# Swapping side chains on a nanobody against a bacterial exported protein

An aspartate sits on a strand of this target, its negative charge right beside a patch of phenylalanines. The target is a putative exported protein from Enterobacteriaceae, possibly just one domain of it, and the binder is a nanobody.

Target sequence: MLNVQINSYDAKGNLVDALLLSSFFGYEDIVRFSDFVIQPDYTINIDNYVIYRYEEGEYGIPDKLIKNSIPQVYLKEKYQIENGRFKLMFRSEISRGEMSQGKSKIKN

Starting nanobody: QVQLVETGGGLVQPGGSLRLSCTASGFTFSSSLMTWYRQAPGKQRELVAVILPNSGNTNYTDSVRGRFTISRDNTKNMVYLQMNSLKPEDTAVYYCNVNNTNSWGQGTQVTVSS

Predicted complex (target, then binder):
Amino acid sequence: MLNVQINSYDAKGNLVDALLLSSFFGYEDIVRFSDFVIQPDYTINIDNYVIYRYEEGEYGIPDKLIKNSIPQVYLKEKYQIENGRFKLMFRSEISRGEMSQGKSKIKN
Amino acid sequence: QVQLVETGGGLVQPGGSLRLSCTASGFTFSSSLMTWYRQAPGKQRELVAVILPNSGNTNYTDSVRGRFTISRDNTKNMVYLQMNSLKPEDTAVYYCNVNNTNSWGQGTQVTVSS
């Protein structure tokens, strides 16, 4: 697992808040990773991706291997820094069923 | 159908540099997560570096951070690993990987020895 985190500290050096900006997690049937962009106004956009290795079978049991599986966005978040804290301003989540219908693209 | 070919390995002195290349085919390269792994004799294959498909943001395991640089060229379907300040503990077979598939190339041997 690989992570990138941004921390906020007060004037005495105490941790006030933390935000996970990017992560990479690989498991046998799924990969999850996140990516970020810090805008010039210091808003932080985080896109969360999933790569499924197997099609979903009966009762959620993995079925056959997906050829050429690609990353799909399942969660988009936007944060703003307020008083040293990372405030969630926007969150849009896409379920696996909606991804199958081509809804993994989120409007900017 | 995914094919991965690693090149650029060799024998190098401590403190030296090597640039590894990975040619990948059988998938849409520009939208793929690309990684480098390495495996030393008697050890498990370990993650070295990752480069994300859209942003191009990178990350590294702590033992190589600041010494290795992963990069990609979407026009050539190539991934690179620039390895600087090489140490004996970097001796391993290096593999690239796409989207964490269970499809591996032959790898390329890197040996750091005086």
């Amino acid at each position: 697992m690989l992570n990138v985190q941004i921390n906020s500290y007060d004037a005495k050096g105490n941790l006030v808040d933390a935000l996970l900006l990017s992560s990479f997690f690989g498991y046998e049937d799924i990969v999850r990773f996140s990516d970020f962009v810090i805008q010039p106004d210091y808003t932080i956009n985080i896109d969360n991706y999933v790569i499924y290795r197997y099609e979903e079978g009966e009762y959620g049991i993995p079925d056959k291997l997906i050829k050429n599986s690609i990353p799909q966005v399942y969660l988009k978040e936007k944060y703003q820094i307020e008083n040293g804290r990372f405030k969630l301003m926007f969150r849009s989540e896409i379920s696996r069923g909606e991804m199958s219908q081509g809804k993994s693209k989120i409007k900017n | 159908q995914v094919q991965l070919v690693e090149t650029g390995g060799g024998l190098v002195q401590p403190g030296g540099s090597l640039r590894l290349s990975c040619t990948a085919s059988g998938f849409t390269f520009s939208s793929s997560l690309m990684t480098w792994y390495r495996q030393a004799p008697g050890k498990q294959r370990e993650l070295v570096a990752v480069i994300l498909p859209n942003s191009g943001n990178t990350n590294y395991t702590d033992s190589v951070r600041g010494r290795f640089t992963i990069s990609r060229d979407n026009t050539k379907n190539m991934v690179y690993l620039q390895m600087n300040s090489l140490k004996p503990e970097d001796t391993a077979v290096y593999y690239c990987n796409v989207n964490n598939t269970n499809s591996w190339g032959q790898g390329t041997q890197v040996t750091v020895s005086s």

Every structure here is computed, and every outcome comes from comparing predicted interfaces, with nothing measured. Residues are numbered sequentially along each chain, not by an antibody scheme.

At the start, the nanobody's CDR2 loop gathers around that aspartate, D35. CDR1 rests on the target's F24 and F33, while CDR3 reaches its V31, I51, R53 and P71. Each step applies one or two swaps to the incumbent, the top-ranked design so far.

## N54->K and N57->S

What do N54->K and N57->S do together in CDR2? The design ranks higher and becomes the incumbent.

The binder's N54 only hydrogen-bonds to the target's Y49. Lysine keeps that bond, lies along the target's D35 and V37, adds a backbone hydrogen bond to D35 and forms a salt bridge with D47. Serine at 57 gives up the asparagine's bonds to the target's D35 and F36 backbone and rests against L2 instead. A long, positive side chain plausibly suits this acidic corner, though neither swap is tested alone.

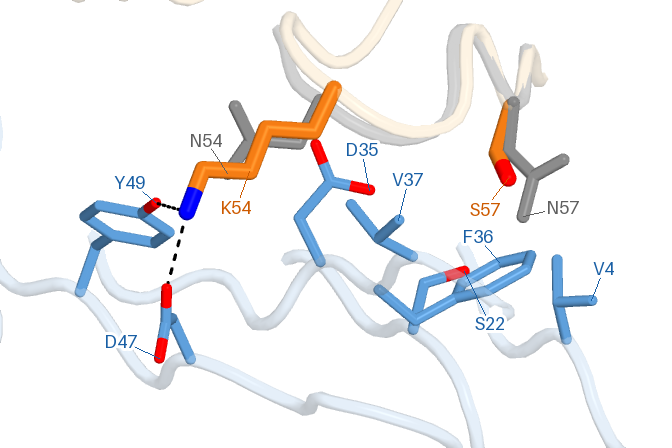
N54->K and N57->S near the target's D35, D47 and Y49, with the old binder laid onto the new pose, old side chains in gray, new ones in orange and target residues in blue. Only one of the repeated predictions is pictured each time, with dashes for its possible hydrogen bonds; the text goes by what most predictions agree on, which may be fewer bonds.

## N102->L

How does N102->L fare in CDR3? It ranks higher, and the leucine is carried forward.

The asparagine only grazes the target's R53, whereas leucine packs against both R53 and L65. Arginine has a hydrocarbon stem beneath its charged tip, which likely makes a good partner for leucine. The binder's N100 also gains hydrogen bonds to the target's R53 and E28 backbone.

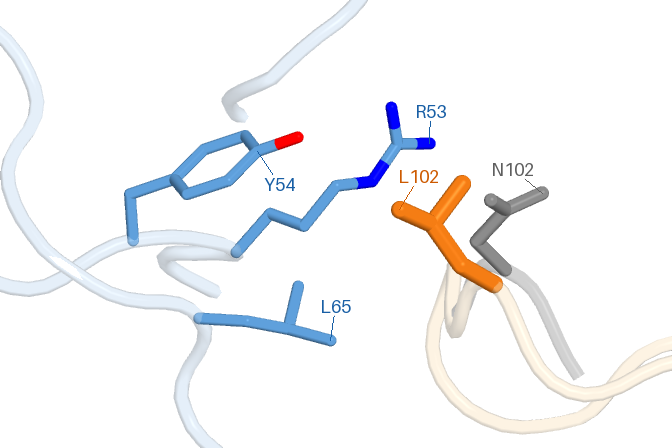
N102->L beside the target's R53, Y54 and L65.

## S31->I and N99->M

What about S31->I in CDR1 with N99->M in CDR3? The pair ranks far lower and is dropped.

The binder's S31 hardly reaches the target's P71, but N99 nestles against I51 and P71 and hydrogen-bonds to the S69 backbone. Methionine is longer and cannot donate that bond. The variant has no reliable predicted pose, and the two effects cannot be separated.

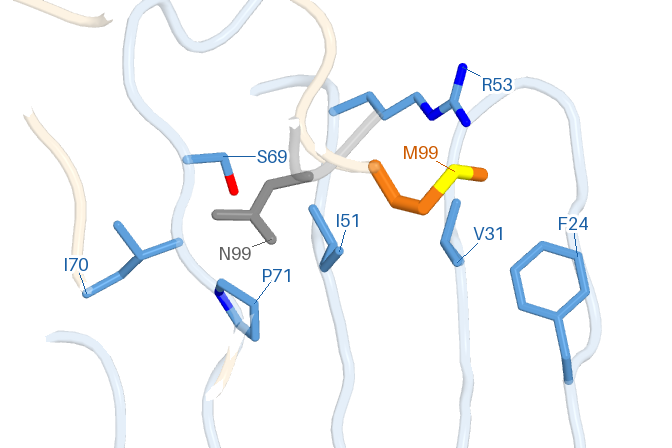
N99->M near the target's I51, S69 and P71.

## L52->N

Where does L52->N in CDR2 leave the design? It ranks lower, so leucine stays.

The binder's L52 packs against the target's L2, F33 and D35. Asparagine still touches D35 and finds a hydrogen bond to the S34 backbone, but loses both hydrophobic partners. Bonds from the binder's S57, N59 and N100 also disappear. The new polar contact apparently does not repay those losses.

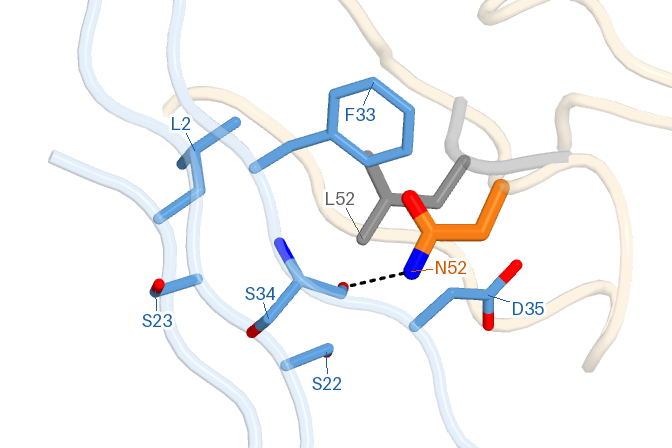
L52->N among the target's L2, F33, S34 and D35.

## L33->Y

What follows from L33->Y in CDR1? The ranking falls a long way, and the incumbent holds.

The binder's L33 sits against the target's F24, F33 and I51, a thoroughly hydrophobic cluster. A tyrosine ring may be too bulky for it, but with no trustworthy pose that remains an inference.

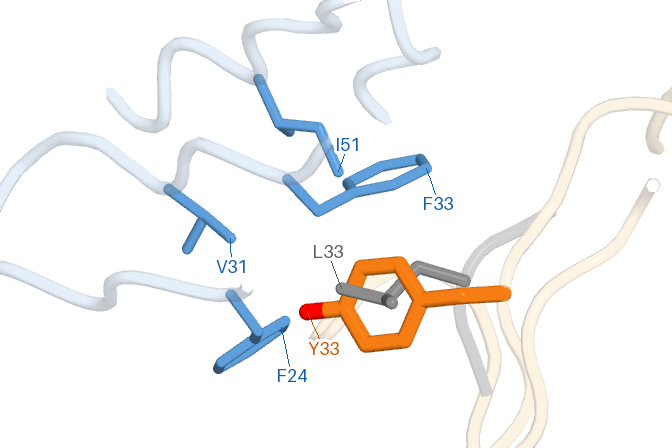
L33->Y beside the target's F24, V31, F33 and I51.

## L52->D

How does the design take L52->D? It ranks far lower, and the swap is discarded.

Aspartate removes the leucine's hydrophobic surface from the target's L2 and F33, as asparagine does. It also brings a negative charge close to the target's D35. No dependable pose emerges, but repulsion could explain why the fall is steeper than with the neutral amide.

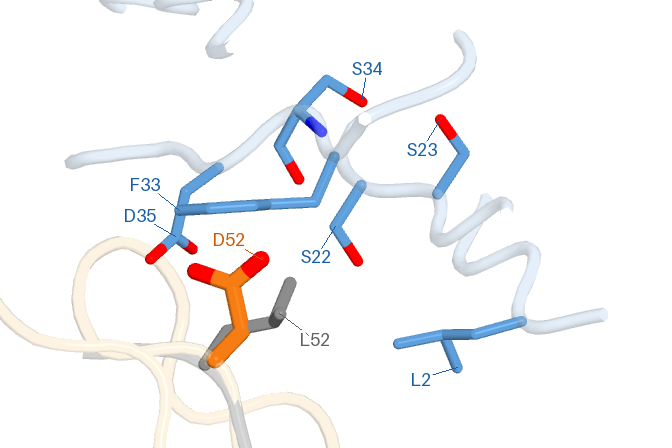
L52->D near the target's L2, F33 and D35, with the variant laid onto the earlier design's pose.

## L33->Q

And L33->Q? This variant lands far below the incumbent.

Glutamine is slimmer than tyrosine, yet it too leaves the complex without a credible pose, so bulk alone is an unlikely explanation at this position. An amide needs hydrogen-bond partners, and the side chains of the target's F24, F33 and I51 offer none.

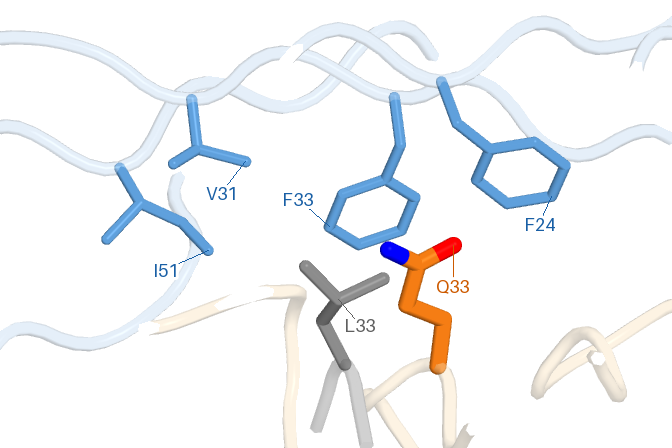
L33->Q beside the target's F24, F33 and I51.

## V50->Y

What does V50->Y do at the base of CDR2? It ranks far lower, and valine is retained.

Valine touches the target's F24. Tyrosine keeps that contact, packs against L2 and hydrogen-bonds to its backbone. Meanwhile the binder's L52 loses the target's L2, and S57 and N59 lose their bonds to its S22 and M1. The ring seems to win its contacts at its neighbors' expense.

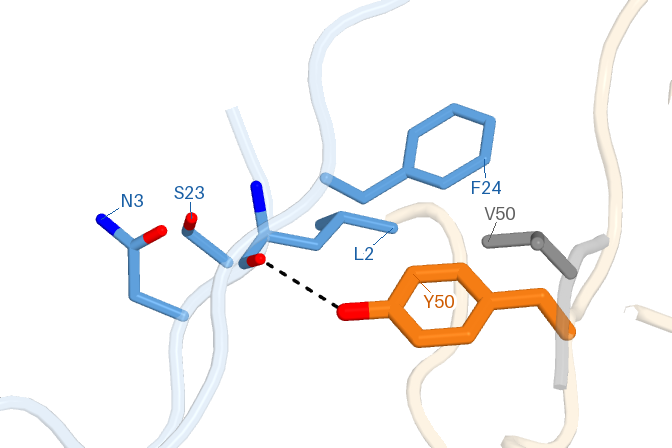
V50->Y next to the target's L2, N3, S23 and F24.

## S55->L

How does S55->L play out in CDR2? The design drops far down the ranking and is set aside.

The binder's S55 holds the target's D35 through both backbone and side chain, and touches F36. Leucine has no hydroxyl to offer and needs more room. Either could matter, since the prediction settles on no convincing pose.

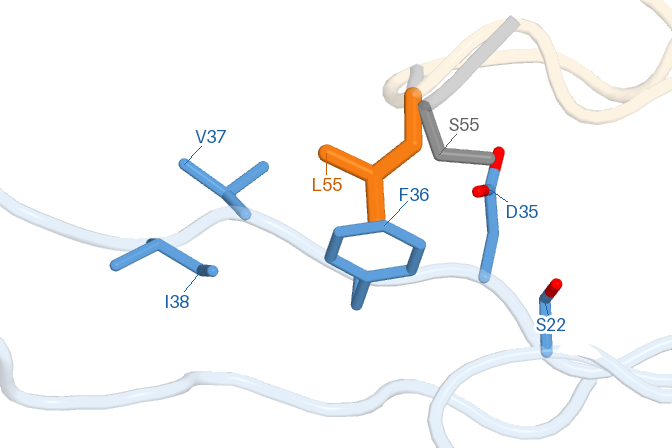
S55->L near the target's D35, F36 and V37, with the variant laid onto the earlier design's pose.

## N99->R

What comes of N99->R? It ranks far lower, leaving asparagine in place.

The swap puts a long, charged side chain where a compact, neutral one meets the target's I51, P71 and S69 backbone. None of these offers a countercharge. Arginine probably fits poorly, although there is no reliable pose to inspect.

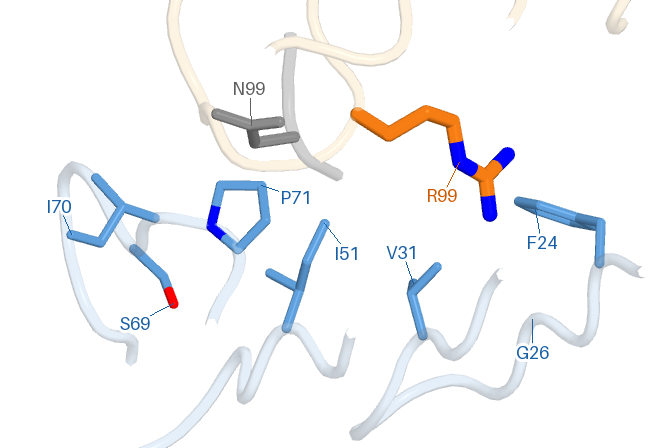
N99->R near the target's I51, S69 and P71.

## P53->V

What is the effect of P53->V in CDR2? The result ranks lower, and proline stays.

The binder's P53 packs against the target's F33, while valine makes no lasting contact and the pose shifts. A few contacts form elsewhere, but the binder's K54 loses its salt bridge to the target's D47 and its backbone bond to D35. Proline's rigid ring may hold the loop in a shape that positions the lysine.

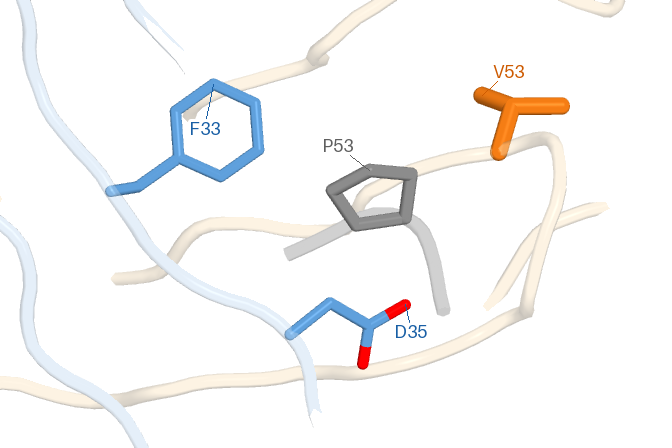
P53->V beside the target's F33 and D35.

## K54->F and S55->T

How do K54->F and S55->T compare with the incumbent? Together they rank lower, and neither is kept.

Phenylalanine packs against the target's Y49 but has none of the lysine's links to D35, V37 and D47. Threonine preserves a hydrogen bond to the target's D35, yet loses the backbone bond and the contact with F36. Neighboring contacts reshuffle as well. The weakened polar network is a likely cause, with each swap's share unknown.

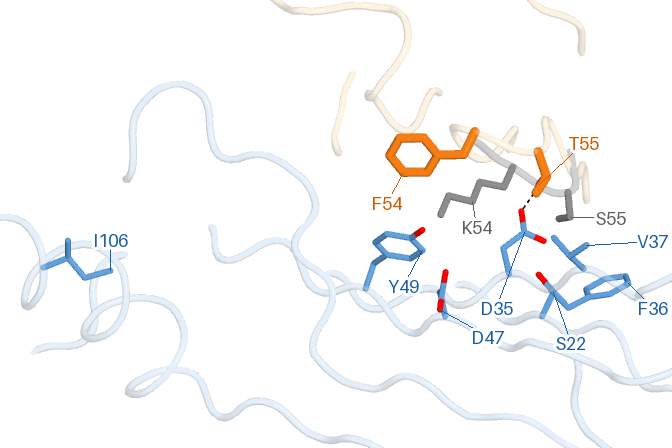
K54->F and S55->T around the target's D35, F36, D47 and Y49.

## S31->P and L102->T

What happens with S31->P and L102->T? The ranking is essentially unchanged, and the incumbent keeps its place.

Proline, like serine, only brushes the target's P71. Threonine still packs against the target's R53 but no longer reaches L65, and the binder's S57 loses its bond to the target's S22. Unless the swaps offset each other, those lost contacts seem to matter little.

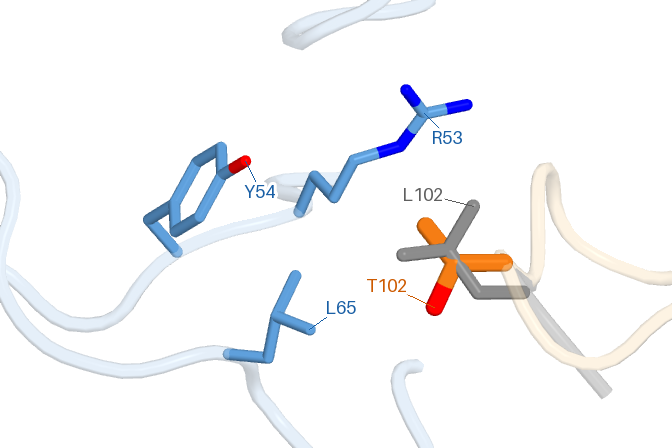
L102->T beside the target's R53, Y54 and L65.

## S31->T and N100->W

Where do S31->T and N100->W land? They rank higher, and both pass into the new incumbent.

The binder's N100 touches the target's V31 and hydrogen-bonds to R53 and the E28 backbone. Tryptophan gives up the side-chain bond to R53 but keeps the backbone one, and spreads across the target's F24, G26, V31 and R53. It also hydrogen-bonds to the backbone at Y27 and E28, and the binder's L33 now reaches V31.

The target's G26, having no side chain, plausibly leaves room for a broad ring. Threonine at 31 still only skims the target's P71, so the contacts point to tryptophan, though no variant isolates it.

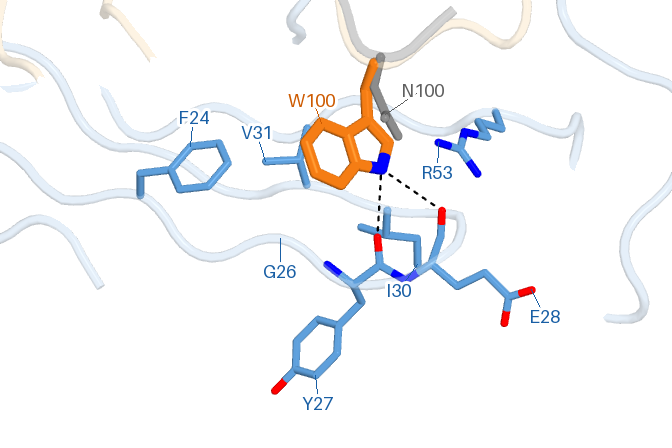
N100->W among the target's F24, G26, Y27, E28, V31 and R53.

## P53->S and K54->Y

What do P53->S and K54->Y bring to CDR2? The pair ranks far lower and goes no further.

Serine removes the rigid ring resting on the target's F33, and tyrosine removes the charge that pairs with D47. No dependable pose remains. The result agrees with the earlier swaps at these positions without showing which loss costs more.

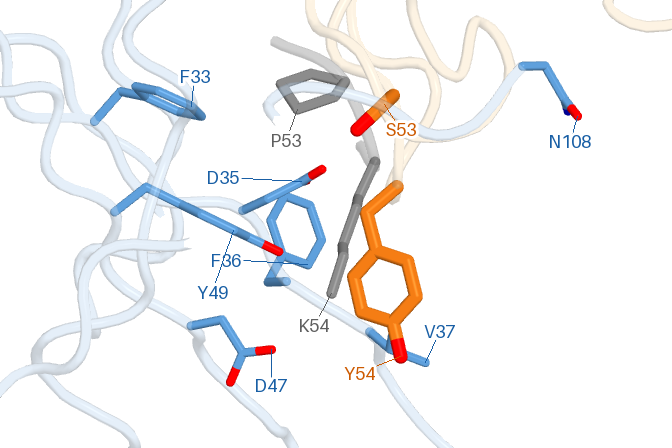
P53->S and K54->Y near the target's F33, D35, D47 and Y49.

## N99->L

How does N99->L turn out? It ranks far below the incumbent, which is unchanged.

By now the binder's N99 packs against the target's I51 and P71 without its earlier bond to S69. Leucine is similar in size and looks a natural match for those neighbors, yet gives no credible pose. The contacts do not explain this.

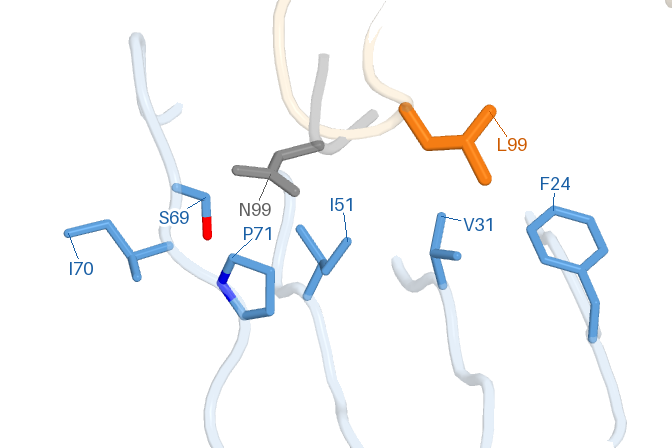
N99->L beside the target's I51, S69 and P71.

## L33->I

What does the isomer swap L33->I do? It ranks far lower, so leucine remains.

Isoleucine keeps the target's F24 and F33 but loses V31 and I51. The binder's W100 also loses its contact with the target's G26 and its bond to Y27. Taken with tyrosine and glutamine, this suggests the cluster needs leucine's shape as well as its hydrophobicity: isoleucine branches closer to the backbone and fills space differently.

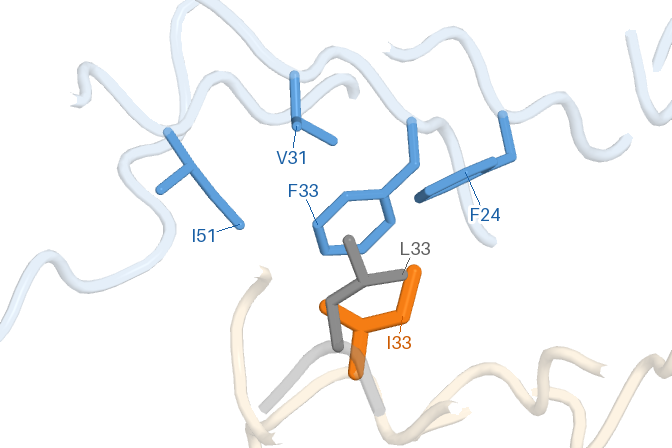
L33->I among the target's F24, V31, F33 and I51.

## L52->W

And L52->W? The design ranks far lower, and the swap is rejected.

Leucine packs against the target's F33 and D35. Tryptophan leaves F33, reaches across L2, N3, V4, S22 and S23, and hydrogen-bonds to the S23 and S34 backbone. But the binder's L33 loses the target's V31 and I51, and K54 loses its bond to Y49. As with tyrosine at 50, a large ring appears to gather peripheral contacts while unseating central ones.

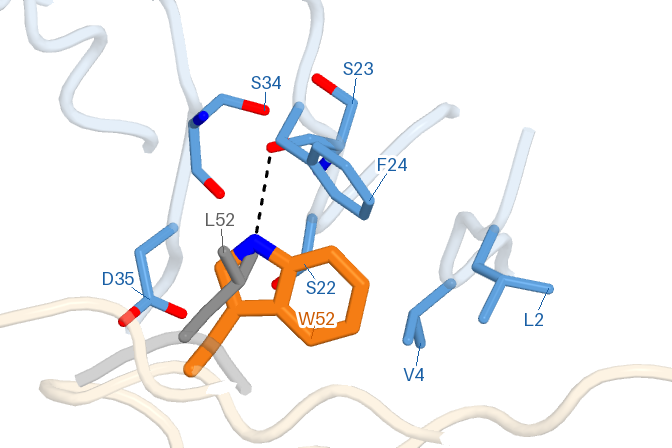
L52->W near the target's L2, V4, S22, S23, S34 and D35.

## S57->D and N99->S

What results from S57->D with N99->S? They rank far lower, and the incumbent stands.

The binder's S57 touches the target's L2 and hydrogen-bonds to S22, and aspartate adds negative charge to a loop already facing D35. Serine at 99 offers less surface to the target's I51 and P71. With no trustworthy pose, either swap could be responsible.

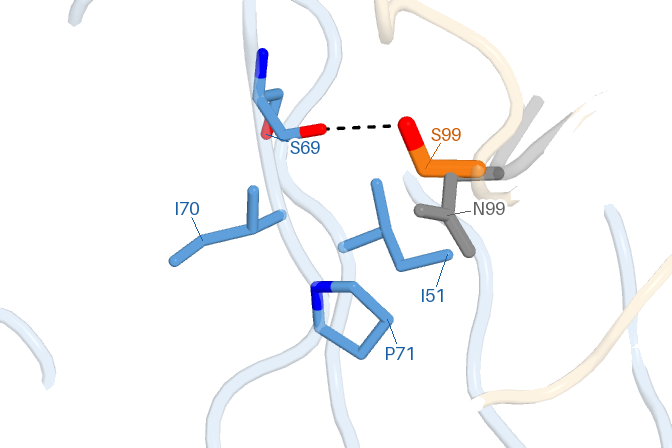
N99->S beside the target's I51, S69, I70 and P71.

## The final design

The best design overall carries S31->T, N54->K, N57->S, N100->W and N102->L. It ranks far higher than the start, and its predicted interface is moderately confident.

Final nanobody: QVQLVETGGGLVQPGGSLRLSCTASGFTFSTSLMTWYRQAPGKQRELVAVILPKSGSTNYTDSVRGRFTISRDNTKNMVYLQMNSLKPEDTAVYYCNVNWTLSWGQGTQVTVSS

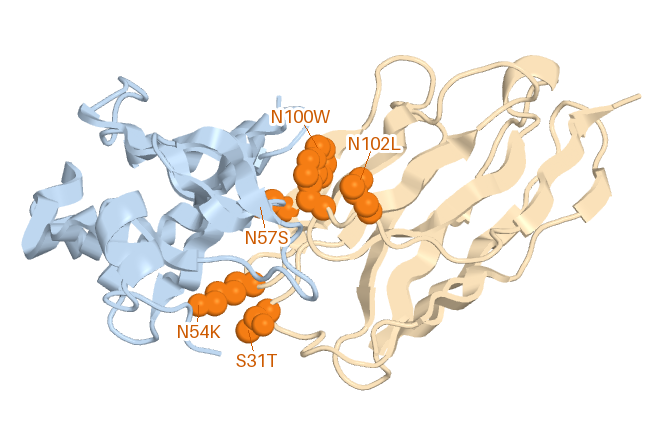
The final complex, with the target in pale blue, the binder in pale orange and the side chains that differ from the start as orange spheres.

## What this target wants from a binder

The predictions favor a closely fitted hydrophobic center. On the binder, that means leucine at 33 against the target's F24, V31, F33 and I51, with valine at 50, leucine at 52 and proline at 53 alongside.

Around the target's D35 and D47, they favor polar partners: lysine at binder position 54 for the salt bridge, and small serines at 55 and 57. In CDR3, they favor asparagine at 99, tryptophan at 100 over the target's F24, G26 and V31, and leucine at 102 against its R53. Binder positions 31 and 102 appear to allow some variety.

The changes to avoid are polar or differently shaped side chains at binder positions 33 and 52, large rings at 50 or 52, and negative charge near the target's D35. Replacing the binder's P53, K54, S55 or N99 also ranks lower in every variant tried. Extra contacts seem to help the predicted interface only when the central ones stay in place.